Target, a STAS domain-containing protein from an unclassified Nocardia (possibly a single domain of it): MQQRSHGANVVLAVEGEVDMSSAPVLNSALEQALRAHPPVLVVDMSKVEFFGSAGMSVLIAASDAQPNTLRVVPSYAVRRPIEVAALDQLLALFDTVEAALAAGGTPPIG

Starting design, a nanobody of 112 residues: EVQLVESGGGLVQAGGSLRLSCVASGITIANDILAWYRQPPGNERDWVATIVGKHTVYADSVKGRFTVSRDNAKNTLYLQMNSLEPEDTATYYCWDMNYDIWGQGTLVTVSS

The site was largely helical. Target Met56, Ile60, Pro81, Val84, Ala85, Leu87 and Leu90 formed a hydrophobic surface, accompanied by polar Ser53, Ser57, Asp64 and Gln89. All three nanobody CDRs touched the site, while framework Trp47 rested on target Ala86. Binder Tyr37 and Thr50 hydrogen-bonded to the target backbone at Val84 and Ala85, respectively. Numbering is sequential along each chain and follows no antibody scheme.

Every structure and binding outcome here was computed, and none was measured. Each candidate was compared with the working design, the best obtained up to that point.

## Ile33→Leu and Val57→Ala

Binder Ile33 in CDR1 lay against target Met56 and Leu87, and Val57 in CDR2 against target Gln89 and Leu90. Together, the substitutions were predicted to weaken binding greatly. No reliable binding mode emerged, so neither could be singled out.

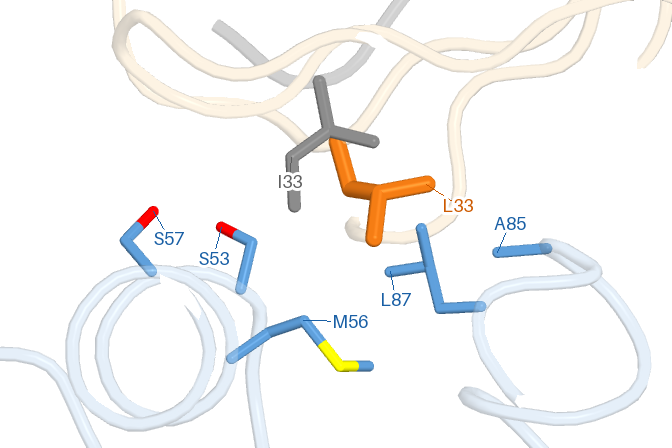
Ile33→Leu near target Met56 and Leu87, with the old side chain gray, the new one orange and target residues blue. Only one of the repeated predictions is pictured each time, with dashes for its possible hydrogen bonds; the text goes by what most predictions agree on, which may be fewer bonds.

## Ile33→Phe and Val52→Leu

Binder Ile33 shared target Leu87 with CDR2 Val52, which also touched target Ile60. Enlarging both was predicted to destabilize the complex severely. The nanobody could not be placed with confidence, perhaps because the larger side chains crowded the same patch.

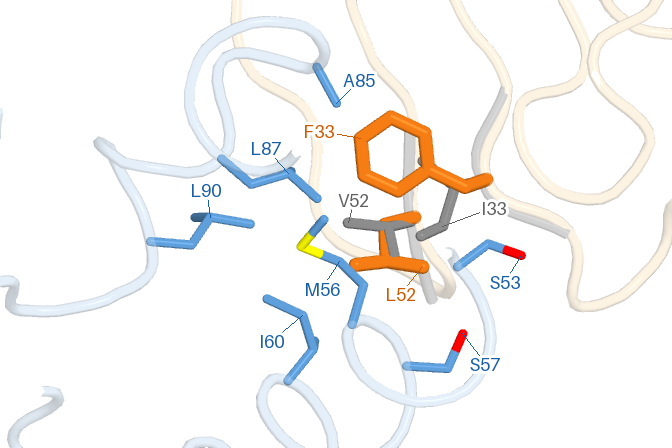
Ile33→Phe and Val52→Leu laid onto the earlier pose, near target Met56, Ile60 and Leu87.

## Tyr58→Pro and Asn98→Pro

Binder Tyr58 in CDR2 grazed target Gln89, and Asn98 in CDR3 rested on target Ser53. Predicted affinity decreased sharply. Pro58 made no lasting contact and Pro98 only brushed that serine, although binder Thr50 gained target Leu87. Proline restricts the backbone and lacks an amide hydrogen, which may have disturbed either loop.

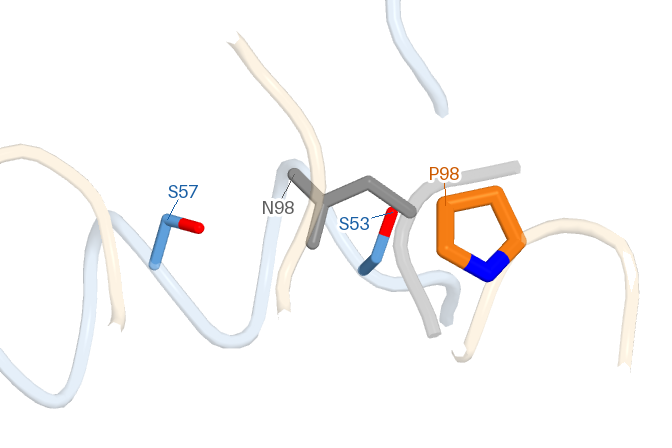
Asn98→Pro near target Ser53 and Ser57.

## Lys54→Ala and Tyr58→Leu

These CDR2 residues were peripheral, with Lys54 just reaching target Asp64 and Tyr58 target Gln89. The candidate was expected to be a weaker binder. Ala54 lost its contact, Leu58 remained marginal, and binder Val52 left target Ile60. Removing a positive charge near the aspartate possibly contributed.

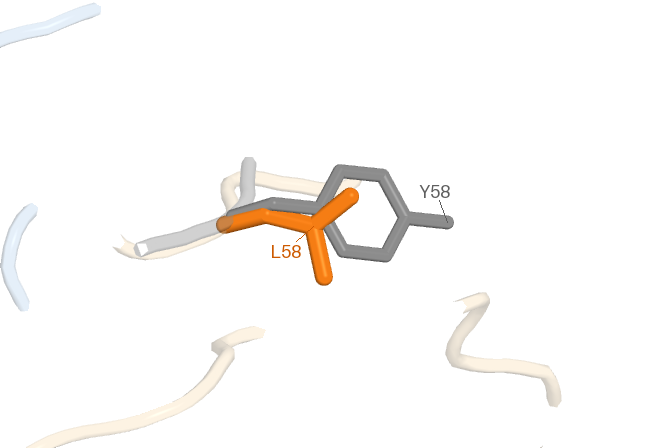
Tyr58→Leu, with no target residue close enough to be drawn.

## Met97→Phe

Binder Met97 in CDR3 lay against target Met56 and Pro81. Its replacement was predicted to impair binding. Phe97 kept Pro81 but exchanged Met56 for target Val84. Despite some new contacts elsewhere, the binder lost packing on target Ile60, Leu87 and Leu90, suggesting that the rigid ring fitted less well than flexible methionine.

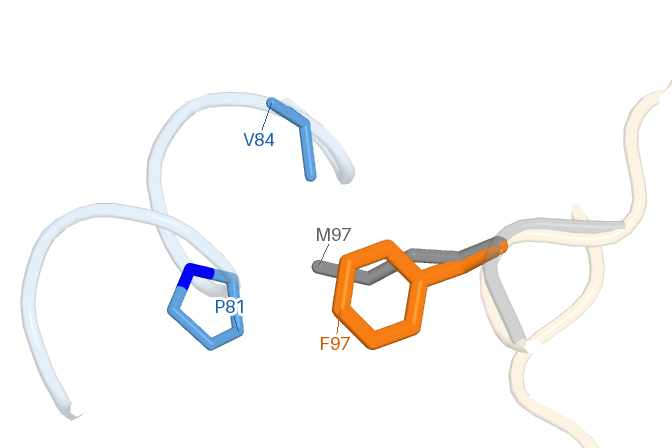
Met97→Phe near target Pro81 and Val84, with the old binder laid onto the new pose.

## Val52→Asp and Val57→Thr

Between them, these CDR2 valines covered target Ile60, Leu87, Gln89 and Leu90. Predicted affinity was essentially unchanged, and the candidate was not retained. Both polar replacements made only glancing contacts. Compensation may have come from a new hydrogen bond between the binder's Ile33 backbone and target Ser53, and from added packing on target Pro81 and Val84.

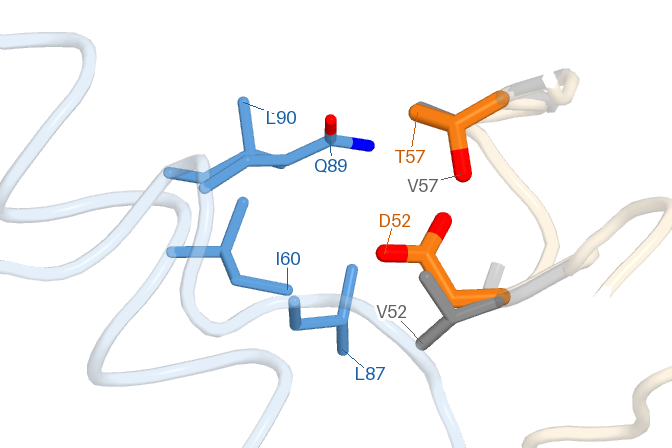
Val52→Asp and Val57→Thr near target Ile60, Leu87 and Leu90, with the old binder laid onto the new pose.

## Lys54→Arg and Met97→Gly

Binder Lys54 skimmed target Asp64, whereas Met97 sat firmly on target Met56 and Pro81. This pair was predicted to weaken binding markedly. Arg54 formed a salt bridge with the aspartate, but binder His55 lost its hydrogen bond there and Gly97 made no stable contact. The missing methionine side chain probably outweighed the new charge pair.

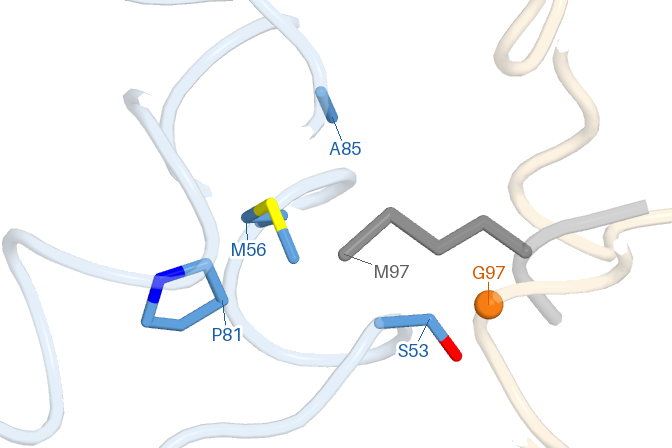
Met97→Gly near target Met56 and Pro81.

## Val57→Phe

Binder Val57 contacted target Gln89 and Leu90. Phenylalanine here was predicted to destabilize the complex. The ring kept both neighbors and added target Leu87, so the contacts alone did not explain the result.

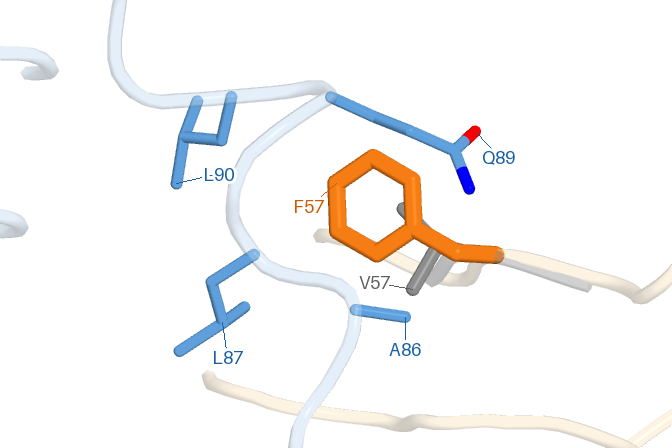
Val57→Phe near target Leu87, Gln89 and Leu90.

## Val57→Leu and Tyr58→Arg

Binder Val57 rested on target Gln89 and Leu90, while Tyr58 only brushed the glutamine. The candidate was expected to bind about as well as the working design, which was kept. Leu57 extended to target Leu87, and Arg58 found no steady partner. Leucine seemed tolerated where the bulkier phenylalanine had not been.

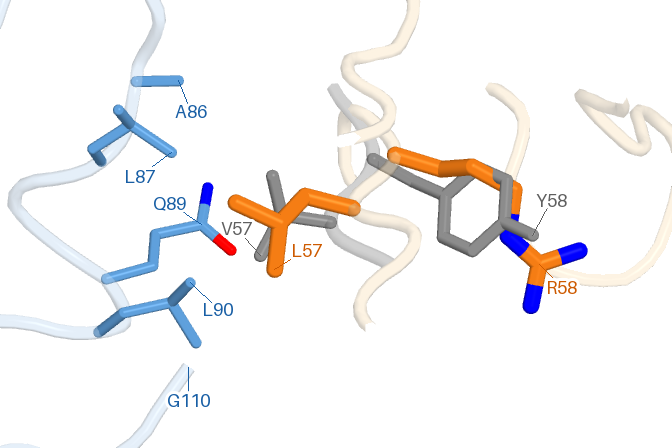
Val57→Leu and Tyr58→Arg near target Leu87, Gln89 and Leu90.

## Thr50→Pro and Asn98→Ile

Binder Thr50 in CDR2 hydrogen-bonded to the backbone of target Ala85, and Asn98 touched target Ser53. A large decrease in predicted affinity followed. No dependable pose was obtained. Both substitutions removed polar side chains, and proline may also have distorted the strand leading into CDR2.

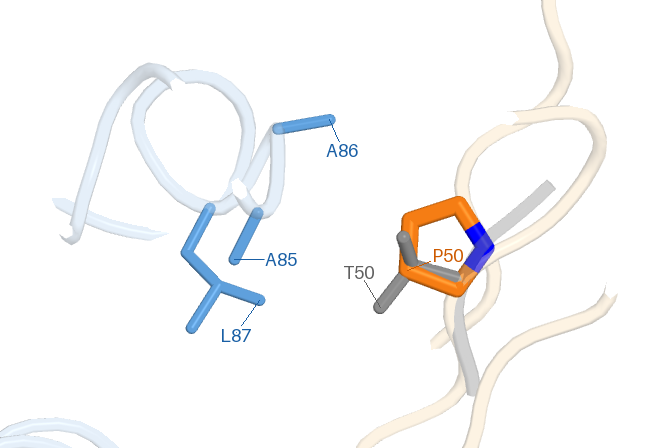
Thr50→Pro near target Ala85, Ala86 and Leu87.

## Gly53→Arg and Val57→Leu

Binder Gly53 in CDR2 had no lasting target contact, and Val57 lay on target Gln89 and Leu90. The combination was predicted to strengthen binding and became the working design. Arg53 stretched across target Ile60 and Ala61 to form a salt bridge with Asp64, while Leu57 kept the valine's partners. Arginine's long chain and charged tip plausibly supplied the gain, although it was not tested alone.

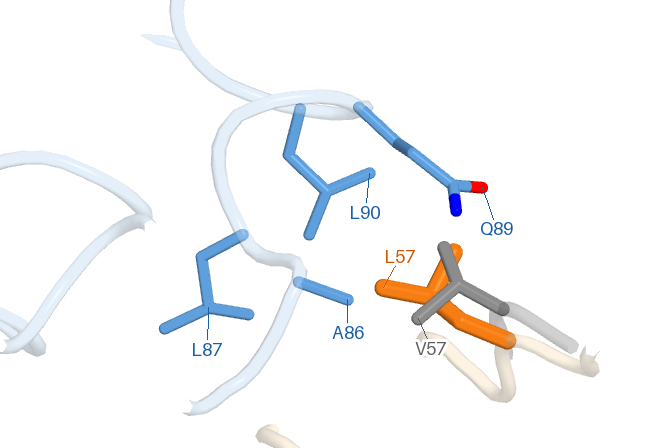
Val57→Leu near target Gln89 and Leu90.

## Ile33→Val

Binder Ile33 touched target Met56 and Leu87. With one carbon fewer at this position, predicted affinity increased, and the substitution was carried forward. Val33 kept target Met56, gave up Leu87 and packed against Ser53, to which its backbone hydrogen-bonded. Binder Arg53 lost its salt bridge but gained target Ser57, and binder Tyr37 and Thr50 added packing on target Val84 and Ala85. The smaller side chain probably let the surfaces settle closer together.

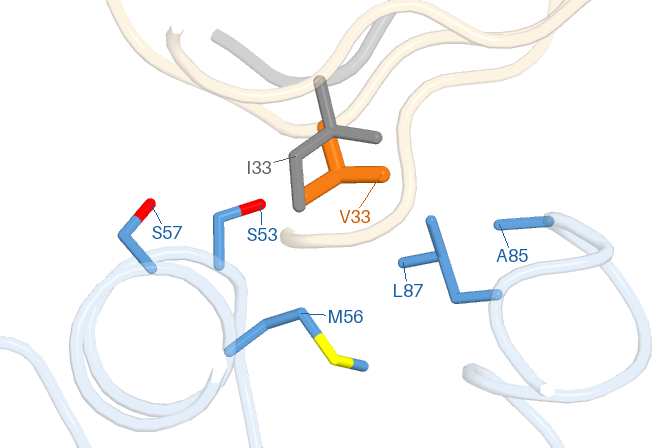
Ile33→Val near target Ser53, Met56 and Leu87.

## Asn31→Ser and Asn98→Asp

Binder Asn31 in CDR1 grazed target Ser53 and Ser57, and Asn98 by now hydrogen-bonded to the backbone of that Ser53. The pair was predicted to improve binding, and both substitutions entered the working design. Ser31 hydrogen-bonded to target Ser53, while Asp98 kept the backbone bond and added one to the serine's side chain. Binder Asp32 took over the backbone bond from Val33, and binder Ile29 reached target Met20. This fuller polar network was the likely benefit.

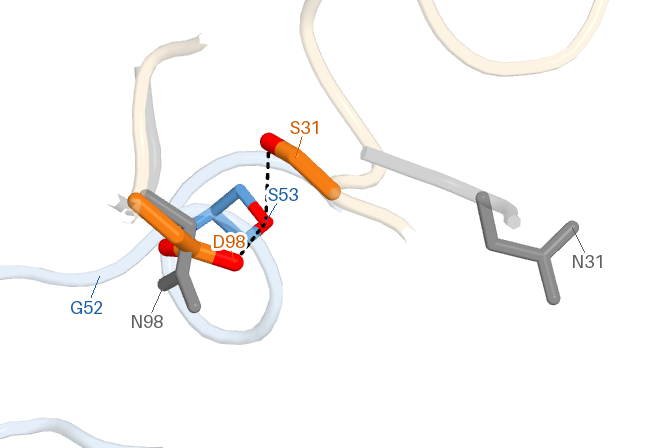
Asn31→Ser and Asn98→Asp near target Gly52 and Ser53.

## Asp32→Pro and Arg53→Gly

Binder Asp32 in CDR1 contacted target Ser53 and Ser57, bonding to the former through its backbone. Binder Arg53 covered target Ile60 and Ala61 and now hydrogen-bonded to Ser57. The candidate was predicted to be a weaker binder. Pro32 still touched target Ser53 without the bond, Gly53 made no steady contact, and binder Ile29 and Ser31 lost their interactions. Either substitution could have accounted for the decline.

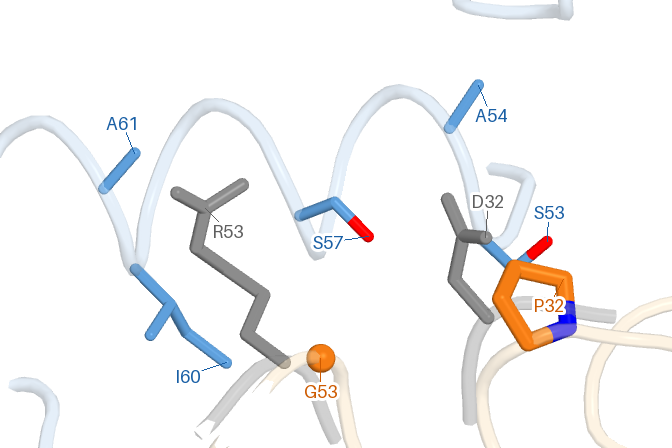
Asp32→Pro and Arg53→Gly near target Ser53, Ser57, Ile60 and Ala61.

## Val33→Ile and Leu57→Val

Binder Val33 sat on target Ser53 and Met56, and Leu57 on target Leu90. Restoring the starting residues was predicted to impair binding severely. Ile33 regained target Leu87 and Val57 target Gln89, but binder Ile29 left target Met20, and Ser31 and Asp32 lost their hydrogen bonds to target Ser53. In keeping with the earlier single substitution, isoleucine may have held CDR1 away from the surface.

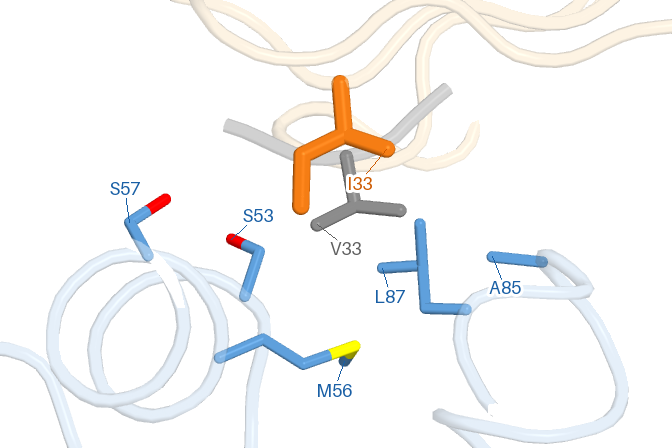
Val33→Ile near target Ser53, Met56 and Leu87.

## Val52→Tyr

Binder Val52 touched target Ile60. Predicted affinity decreased with tyrosine in its place. The ring spread over target Ile60, Leu87 and Leu90, yet binder Ile29 lost its packing and Ser31 and Asp32 their hydrogen bonds, with only a Val33 backbone bond returning. Extra bulk in CDR2 apparently came at the expense of CDR1.

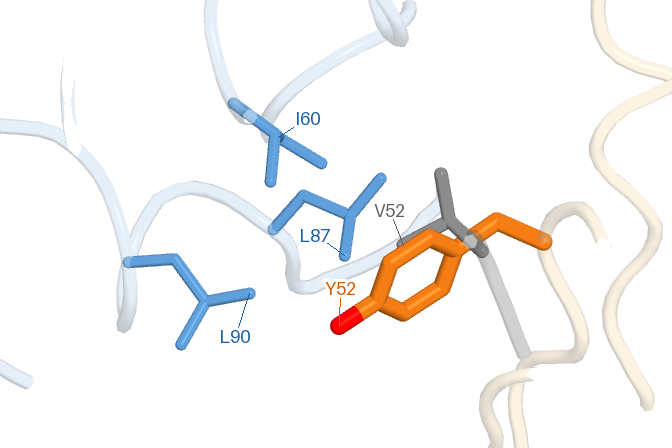
Val52→Tyr near target Ile60, Leu87 and Leu90.

## Met97→Tyr

Binder Met97 now nestled among target Phe51, Gly52, Ser53, Met56 and Pro81. The substitution was predicted to weaken binding. Tyr97 preserved most of that packing and hydrogen-bonded to the backbone of target Phe51, but binder Ile29 and Ser31 lost their interactions. As with phenylalanine, accommodating a ring seemed to cost contacts elsewhere.

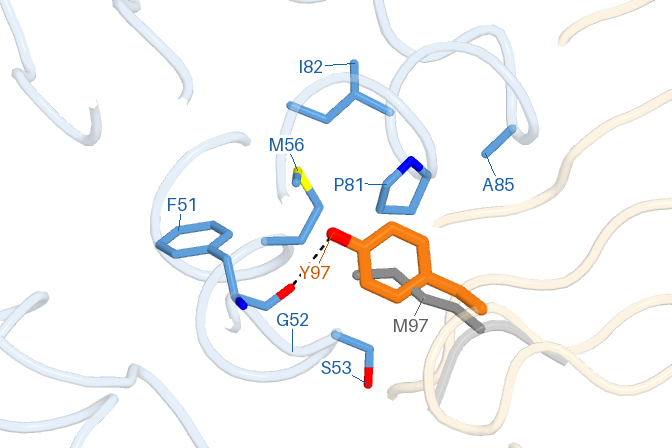
Met97→Tyr near target Phe51, Gly52, Ser53, Met56 and Pro81.

## Val52→Pro

Binder Val52 rested against target Ile60. Proline was predicted to destabilize the complex substantially. Pro52 left Ile60 and only skimmed target Leu87, and the interactions of binder Ile29, Ser31 and Asp32 were again disrupted. Because aspartate had been tolerated here in an earlier pair, backbone strain seemed a likelier cause than lost packing alone.

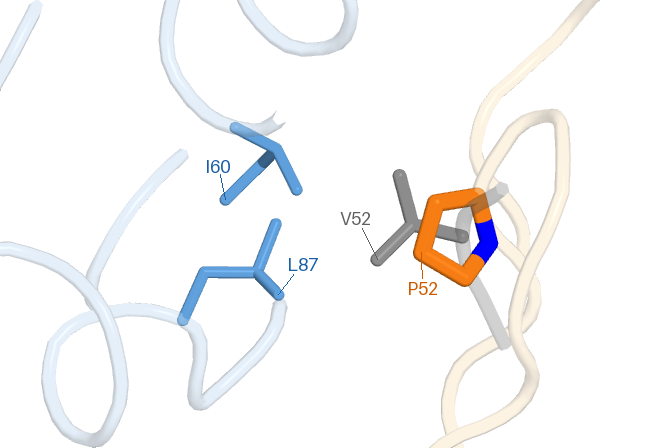
Val52→Pro near target Ile60 and Leu87.

## Ser31→Tyr and Asp32→Thr

Both binder residues hydrogen-bonded to target Ser53, and Asp32 also touched target Ser57. The candidate was expected to bind more weakly. Tyr31 and Thr32 made only faint contacts. Binder Ile29 and Val52 lost their packing, and Arg53 its bond to target Ser57. A bulky or branched side chain may have spoiled the close approach of CDR1.

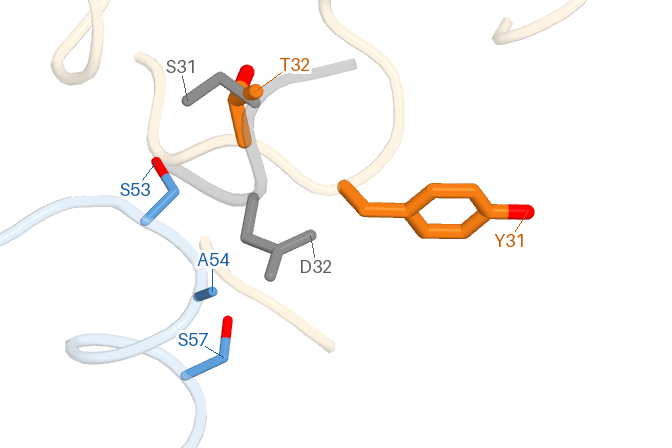
Ser31→Tyr and Asp32→Thr near target Ser53, Ala54 and Ser57.

## The resulting design

The best design overall carried Asn31→Ser, Ile33→Val, Gly53→Arg, Val57→Leu and Asn98→Asp. It had a confidently modelled interface and was expected to be a much stronger binder than the starting nanobody.

Final sequence: EVQLVESGGGLVQAGGSLRLSCVASGITIASDVLAWYRQPPGNERDWVATIVRKHTLYADSVKGRFTVSRDNAKNTLYLQMNSLEPEDTATYYCWDMDYDIWGQGTLVTVSS

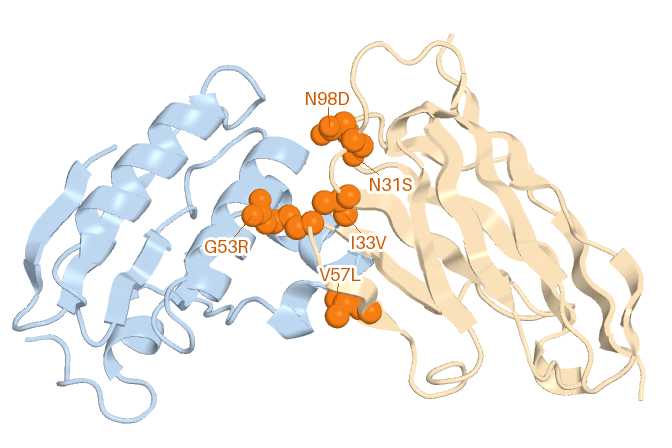
The final complex, with the target pale blue, the binder pale orange and side chains that differ from the start as orange spheres.

The predictions favored small polar residues around target Ser53, supplied by binder Ser31, Asp32 and Asp98. They also favored compact valine at binder position 33 and flexible methionine at 97, both against target Met56. In CDR2, the preferred arrangement placed Val52 on target Ile60, Leu57 on target Leu90, and the long Arg53 across target Ser57, Ile60 and Ala61. A salt bridge from that arginine appeared dispensable.

Unchanged binder residues completed the modelled interface. Tyr37 and Thr50 bonded to the target backbone at Val84 and Ala85, His55 bonded to target Asp64, and Asp100 paired with target Arg80. Trp47, Trp95 and Trp102 covered target Pro81, Val84 and Ala86, while Ile29 reached target Met20.

The predictions disfavored aromatic rings at binder positions 52, 57 and 97, side chains larger than valine at 33, and every candidate that introduced a proline. Above all, they favored preserving the network around target Ser53 over adding hydrophobic bulk that displaced it.